A site made mostly of β-strands poses a mixed chemical problem: a binder must cover exposed leucine and tyrosine side chains while accommodating the charged and polar groups beside them. Here the site belongs to a DUF3850 domain-containing protein from Thomasclavelia, and the binder is a helical miniprotein of 83 residues. Every structure and every shift in binding described here is computed rather than measured.

Target sequence, possibly one domain of the protein: MVHEKLKMKGRHEIMIKTHELDVTASKFSELLESNYKIIKQNDYEQNDYILFREIETVEEEVSYTSKSQLTQIKQIINDEGIKEGYVLAVLNKI

Starting binder: MKEDIEELKELIEESEEVLENGASQPTIVVLGLFLWKQFDKISDGKEAEKMFRKVLRAPKLEDGIEVFKEFVEFLKKKVKELQ

The two are predicted to dock like this:
């Protein structure tokens, strides 16, 4: 997973990362219906952005469907009830 | 407001740096959001919103970069008109 840093507020002191997650159509539909998602652990932090991009496979080829949802992380929860290696991301959909 | 225009100029400069240094899809989408919302504080943001949404929906990075470059050039022209 790849991210880049953006400067904020005088734009030199605060770094916000941008992330991309590719999701199947069913997972994309789930995202539209809720404000949280269990995702694989990474260097996610509050206020980072995740761009969810829908993908599809046609005849073994993966492509983007042009459906995307930009979100901002409101909170990352790493609790005992969550599968090891995963976190619960509470998201603000933009 | 004059401060809002200066913030837009800073975002434009950051956008040009990202384009020079290698842009990624999530980064140009987020910068596009910042550009649209900042411009909306200054002037009618309807065309800026359309350009942001074209970046958001781009199927390939190359397409997203092309639209994002056009968006930045559009905003540079608007800033000149406002000064």
């Amino acid at each position: 997973m790849v991210h880049e840093k953006l400067k904020m507020k005088g734009r030199h002191e605060i770094m916000i990362k941008t992330h991309e997650l590719d999701v199947t159509a069913s997972k994309f539909s789930e995202l539209l219906e809720s404000n949280y998602k269990i995702i694989k652990q990474n260097d996610y932090e509050q206020n980072d952005y995740i761009l969810f991009r829908e993908i599809e496979t046609v005849e073994e080829e993966v492509s983007y469907t042009s459906k995307s949802q930009l979100t901002q992380i409101k909170q990352i929860i790493n609790d005992e009830g969550i599968k090891e290696g995963y976190v619960l991301a509470v998201l603000n959909k933009i | 407001m004059k401060e809002d225009i200066e913030e837009l100029k800073e975002l434009i400069e950051e956008s040009e740096e990202v384009l020079e240094n290698g842009a990624s899809q999530p980064t140009i989408v987020v910068l596009g959001l910042f550009l649209w919302k900042q411009f909306d504080k200054i002037s009618d943001g309807k065309e800026a919103e359309k350009m942001f949404r074209k970046v958001l929906r781009a199927p390939k990075l190359e397409d997203g970069i092309e639209v994002f470059k056009e968006f930045v050039e559009f905003l540079k022209k608007k800033v000149k008109e406002l000064q």

The binder initially rests its second helix across the strands. Each step changes the best design so far, and changes carry forward only where stated.

## Step 1: positions 10 and 14

E10→L and E14→G alter helix 1, where E10 has no stable contact and E14 grazes target L6 and K7. After these changes, predicted affinity is lower. Both new residues brush target M8, and binder F34 gains target I16, but binder V30 and L33 lose target L6 and L70, respectively. Glycine may destabilize the helix.

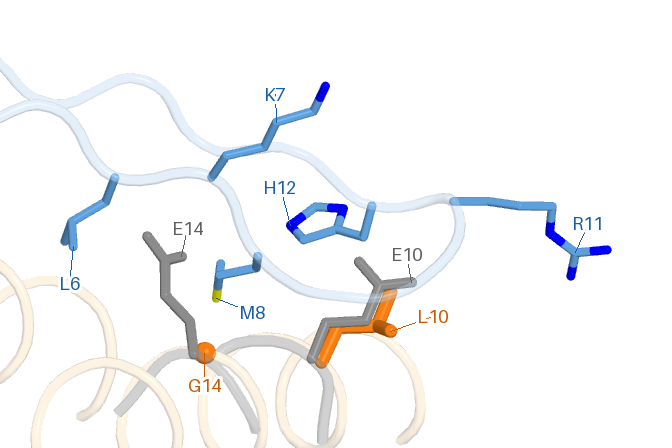
E10→L and E14→G, with old side chains gray, new ones orange, and target L6, K7, M8, R11 and H12 blue. In every panel, a dashed line is a polar contact in that particular model; only those that persist from model to model count as bonds in the text.

## Step 2: positions 25 and 33

Q25→M and L33→Y alter helix 2, where Q25 lies against target R53 and L33 against target L70 and I94. Set against the best design so far, the variant is a stronger predicted binder, and both changes are kept. The contacts persist, and Y33 also reaches target Y49. Its ring may cover more nonpolar surface, though this step cannot apportion the credit.

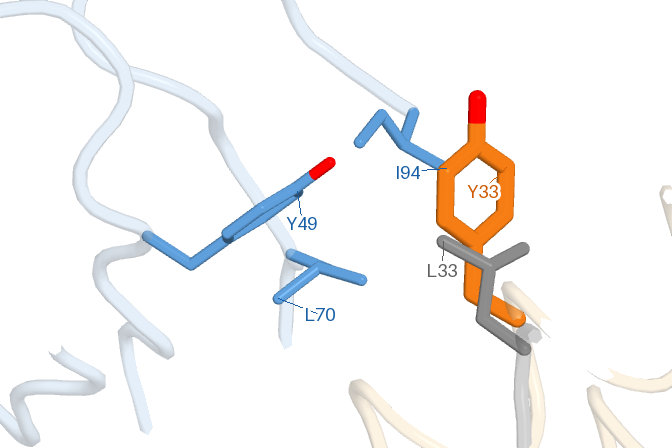
L33→Y with target Y49, L70 and I94.

## Step 3: positions 25 and 57

M25→E replaces a residue resting on target R53, and R57→E a helix 3 residue grazing target S66 and S68. Predicted affinity declines sharply. E25 forms a salt bridge with target R53 but sits near target E20, while E57 only brushes target S66. Repulsion between the neighboring carboxylates may outweigh the bridge.

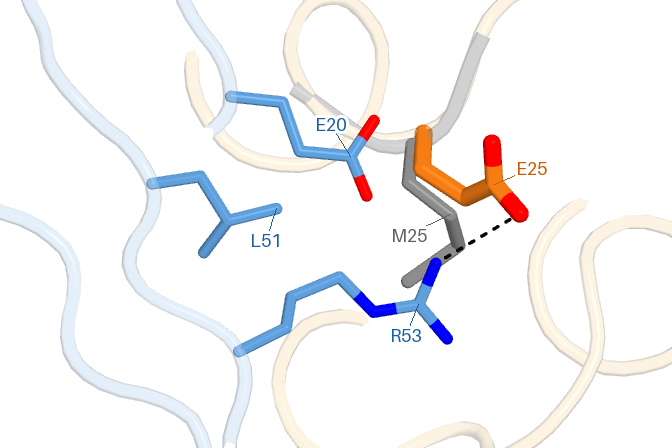
M25→E with target E20, L51 and R53.

## Step 4: positions 10 and 25

E10→D shortens a side chain grazing target K9, and M25→F puts a ring where methionine meets target R53. This sequence is predicted to bind more loosely. F25 adds target L51, but binder P26 loses target H19, and binder P59 loses its backbone hydrogen bond to target R53. The rigid ring may displace its neighbors.

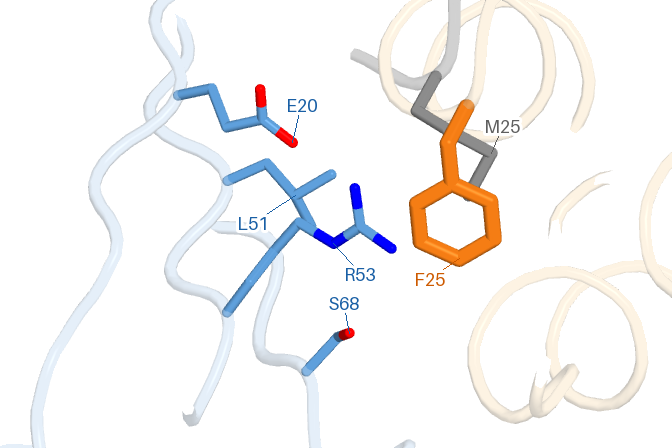
M25→F with target E20, L51, R53 and S68.

## Step 5: positions 30 and 31

V30→L and L31→F enlarge two helix 2 residues. Both touch target L6, and V30 also meets target T18, Y49 and L70. The computed verdict is unfavorable. F31 keeps its contact, but L30 loses target T18 and L70, suggesting that compact valine fits this space better.

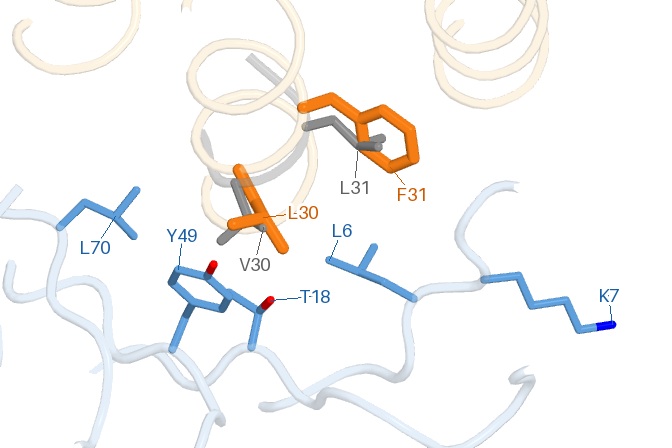
V30→L and L31→F with target L6, K7, T18, Y49 and L70.

## Step 6: positions 24 and 25

S24→D replaces a loop serine hydrogen-bonded to target E4, and M25→P the methionine on target R53. Afterward, modelled affinity is lower. The binder docks differently, with D24 lacking a stable partner and P25 against target M15 and I16. Repulsion from target E4 or proline's constrained backbone could be responsible.

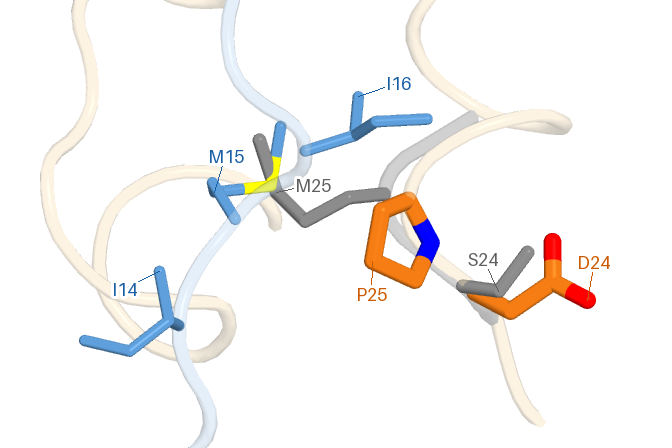
S24→D and M25→P with target I14, M15 and I16, the old binder superposed on the new pose.

## Step 7: position 26

P26→F replaces a proline early in helix 2, nestled against target T18, H19, E20 and L51. The variant is a far weaker predicted binder than the best design so far. It cannot be placed reliably on the target, plausibly because phenylalanine is too large for this spot.

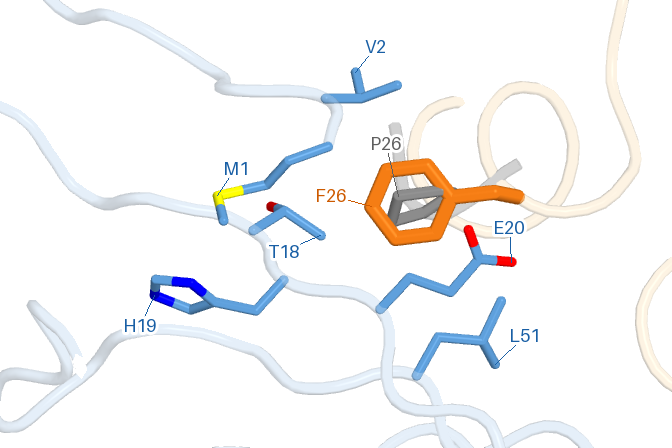
P26→F with target residues including T18, H19, E20 and L51.

## Step 8: position 24

S24→T adds a methyl group to the serine hydrogen-bonded to target E4. Predicted affinity holds steady. T24 rests against that glutamate without the bond, which therefore seems dispensable.

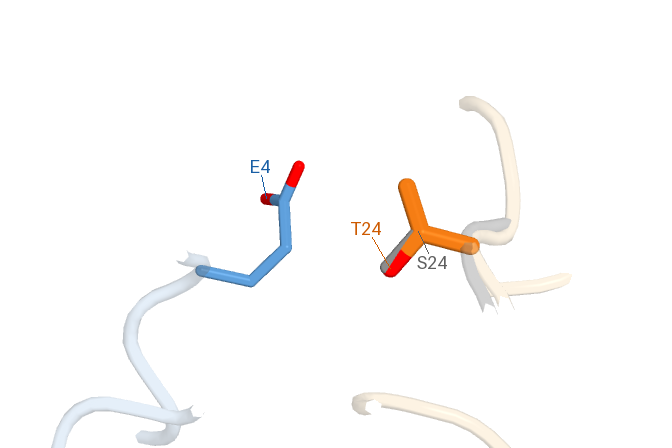
S24→T with target E4.

## Step 9: position 60

K60→A trims a loop lysine that grazes target R53. The sequence is expected to bind about as tightly as before. A60 keeps the glancing contact, while binder P59 loses its backbone bond to that arginine. Relief of like-charge repulsion might offset the loss.

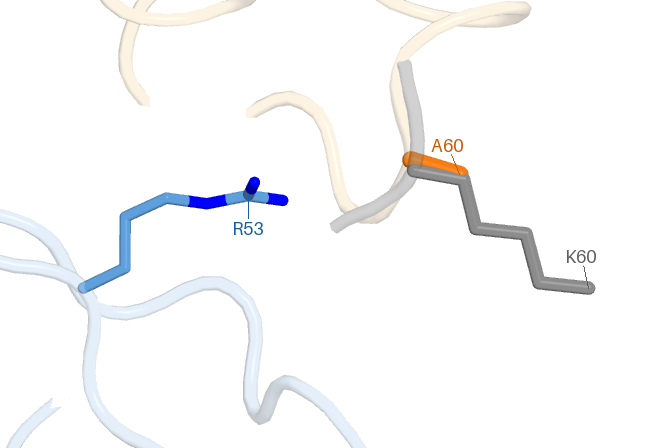
K60→A with target R53.

## Step 10: position 59

P59→A replaces the loop proline whose backbone hydrogen-bonds to target R53. The predicted effect on binding is favorable, and the change is kept. A59 makes the same bond, so the contacts do not explain the gain. A less constrained loop may settle more easily.

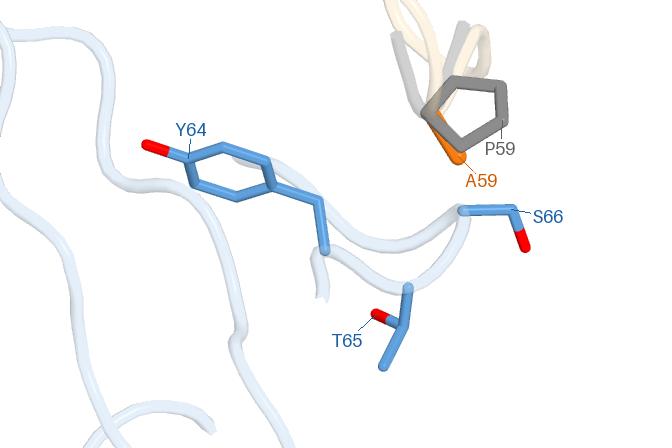
P59→A with target Y64, T65 and S66.

## Step 11: position 27

T27→K replaces a helix 2 threonine hydrogen-bonded to target E4. After the change, computed affinity is about the same. K27 lies along target E4 and L6, binder E17 gains a salt bridge with target K9, and binder P26 loses target L51. These gains and losses may cancel.

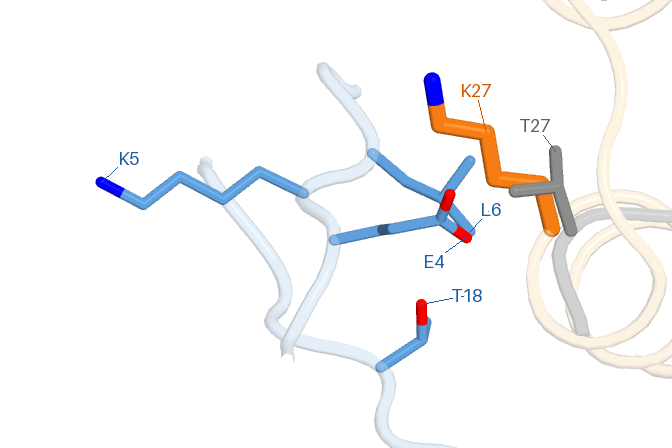
T27→K with target E4, K5, L6 and T18.

## Step 12: positions 24 and 53

S24→H replaces the serine bonded to target E4, and R53→L the binder's own R53, which grazes target I94 from helix 3. The variant is predicted to be roughly equivalent to the best design so far. It docks differently, with H24 unpartnered and L53 brushing target E20, L51 and R53. The new pose obscures each change's contribution.

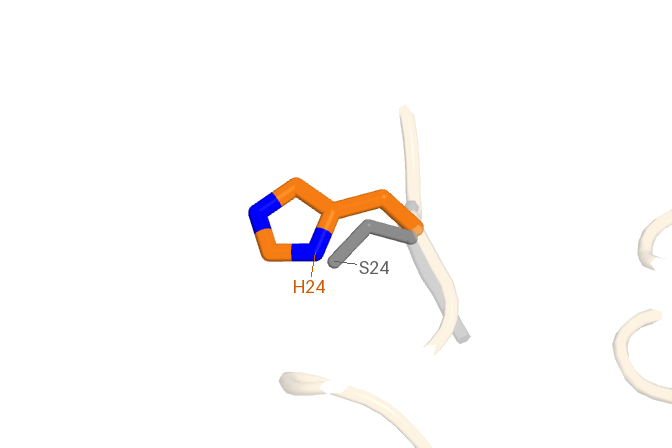
S24→H, the old binder superposed on the new pose, with no target residue near enough to draw.

## Step 13: position 26

P26→S puts a small polar residue where proline now meets target E20 and L51. Modelled affinity holds steady. S26 keeps both contacts and hydrogen-bonds to target T18 and, through backbone, to target E20. Binder E17 also pairs with target K9. Taken with step 7, this suggests that small size matters more than proline's ring.

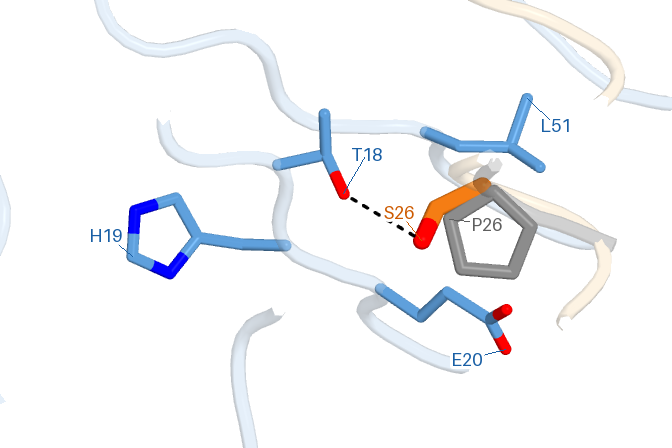
P26→S with target T18, H19, E20 and L51.

## Step 14: position 29

V29→K introduces a charge where helix 2 lies against target L51 and L70. This sequence is predicted to bind far more loosely. K29 keeps target L51 and hydrogen-bonds to target S68, but the binder shifts, pulling its M25 off target R53 and its Y33 off target Y49 and L70. The cost of burying a charge between leucines probably drives the shift.

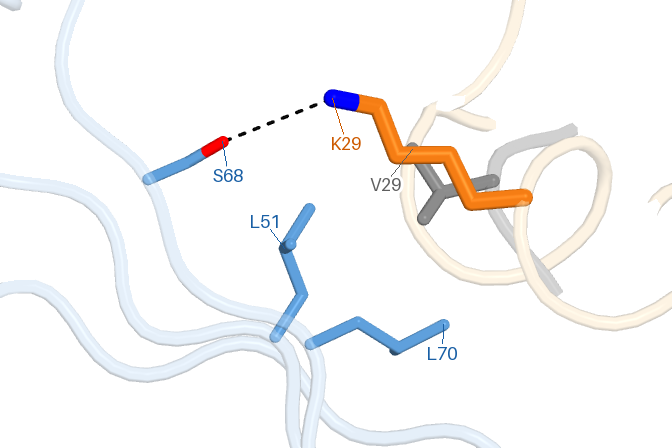
V29→K with target L51, S68 and L70.

## Step 15: position 57

R57→K conserves the positive charge of a residue grazing target S66. The computed verdict is neutral. K57 makes the same light contact, so arginine's guanidinium group appears unnecessary.

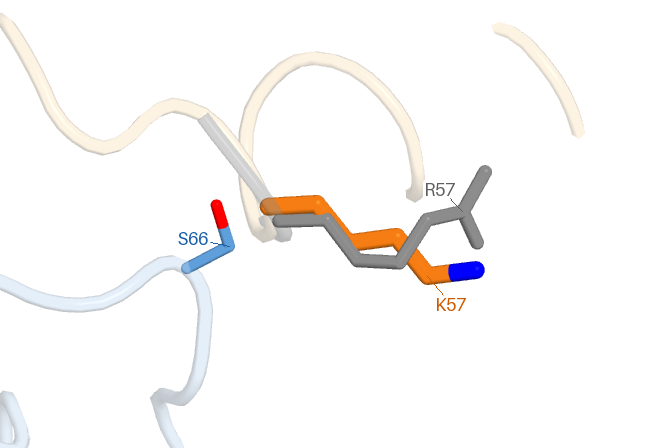
R57→K with target S66.

## Step 16: positions 14 and 34

E14→D shortens a residue brushing target L6 and K7, and F34→K replaces a helix 2 ring resting on target M8 and Y49. After these changes, predicted affinity is lower. The binder adopts another pose, in which neither new residue holds a contact. Losing the ring's nonpolar packing is a plausible cause.

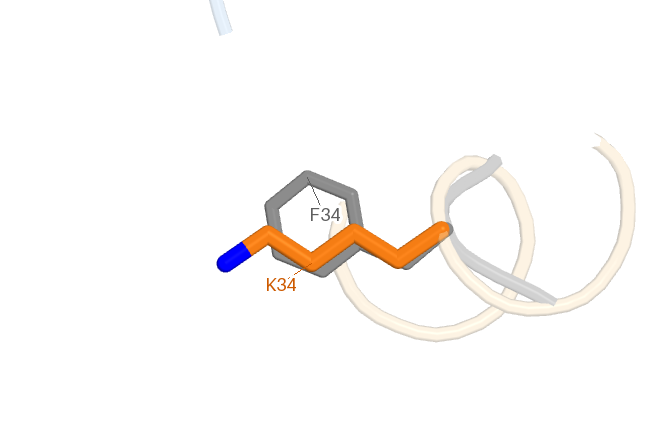
F34→K, the old binder superposed on the new pose, with no target residue near enough to draw.

## Step 17: positions 14 and 52

E14→P replaces the glutamate near target L6 and K7, and F52→L a helix 3 ring lying on target L70 and I94. Expected affinity declines. P14 grazes target K7, L52 has no lasting contact, and binder Y33 and L56 lose packing against target Y49 and S68, respectively. Proline may distort helix 1, and leucine may lack the necessary reach.

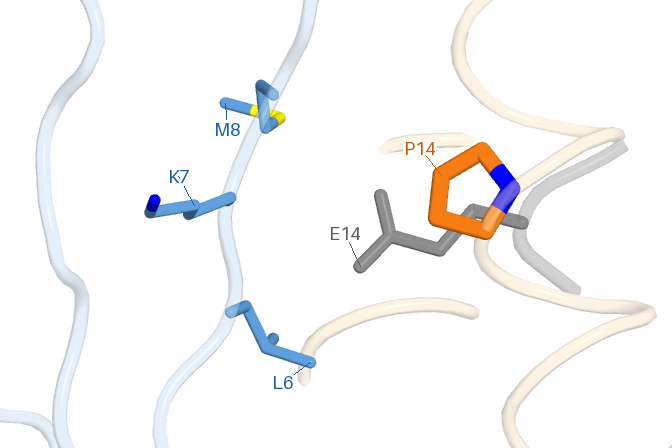
E14→P with target L6, K7 and M8.

## Step 18: position 33

Y33→L restores the starting residue where tyrosine touches target Y49, L70 and I94. The sequence is predicted to bind more loosely. L33 loses target Y49, and binder L56 no longer rests on target S68. This isolated reversal supports a contribution from tyrosine in step 2, probably through its longer aromatic surface.

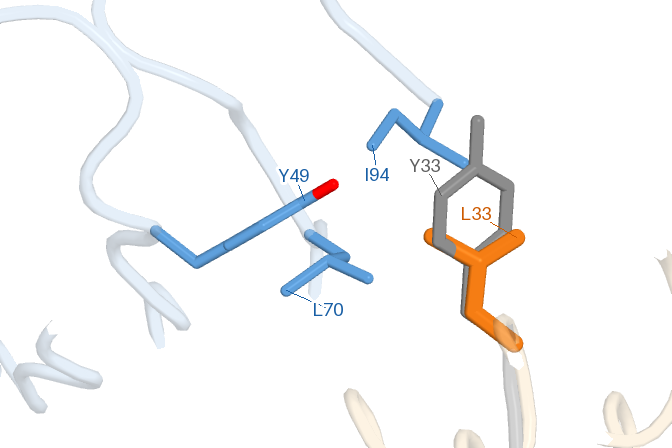
Y33→L with target Y49, L70 and I94.

## Step 19: positions 14 and 59

E14→I replaces the residue grazing target L6 and K7, and A59→Y enlarges the one whose backbone bonds to target R53. The predicted effect is strongly unfavorable. I14 brushes target K7, while Y59 keeps the bond and adds target Y64. These contacts leave the large loss unexplained, and either change could be responsible.

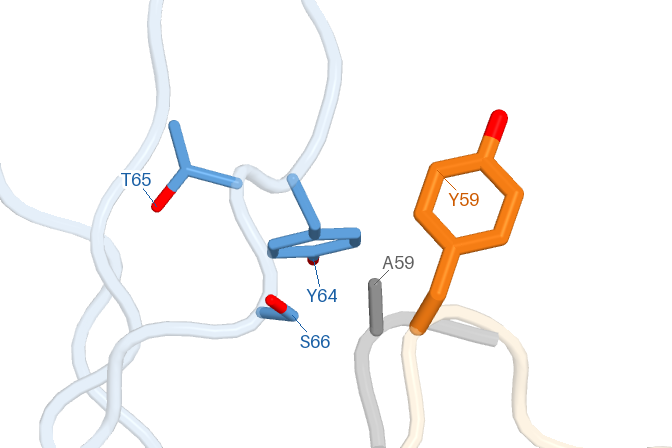
A59→Y with target Y64, T65 and S66.

## The resulting design

The best design overall carries Q25→M, L33→Y and P59→A. It is predicted to bind more strongly than the starting design, and its interface is modelled with confidence.

Final binder: MKEDIEELKELIEESEEVLENGASMPTIVVLGYFLWKQFDKISDGKEAEKMFRKVLRAAKLEDGIEVFKEFVEFLKKKVKELQ

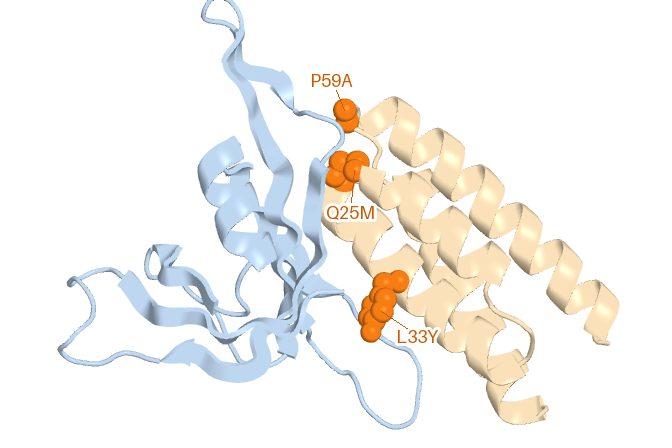
The final complex, with the target pale blue, the binder pale orange, and side chains that differ from the start as orange spheres.

## What the target wants

The predictions favor a largely nonpolar helix 2 face over target L6, Y49, L51 and L70. On the binder, this means a small residue at 26, compact valines at 29 and 30, and tyrosine at 33. Flexible M25 and aromatic F34 and F52 also appear suitable, although they are tested only in paired changes. Alanine is preferred to proline at 59, while positions 24, 27, 57 and 60 tolerate some substitution.

The predictions most clearly disfavor a bulky ring at binder position 26 and lysine at 29. Paired changes also caution against glutamate, phenylalanine or proline at 25, tyrosine at 59, and replacing E14, especially with a helix breaker. A new salt bridge or hydrogen bond is not expected to help if it brings like charges together or disrupts the nonpolar packing.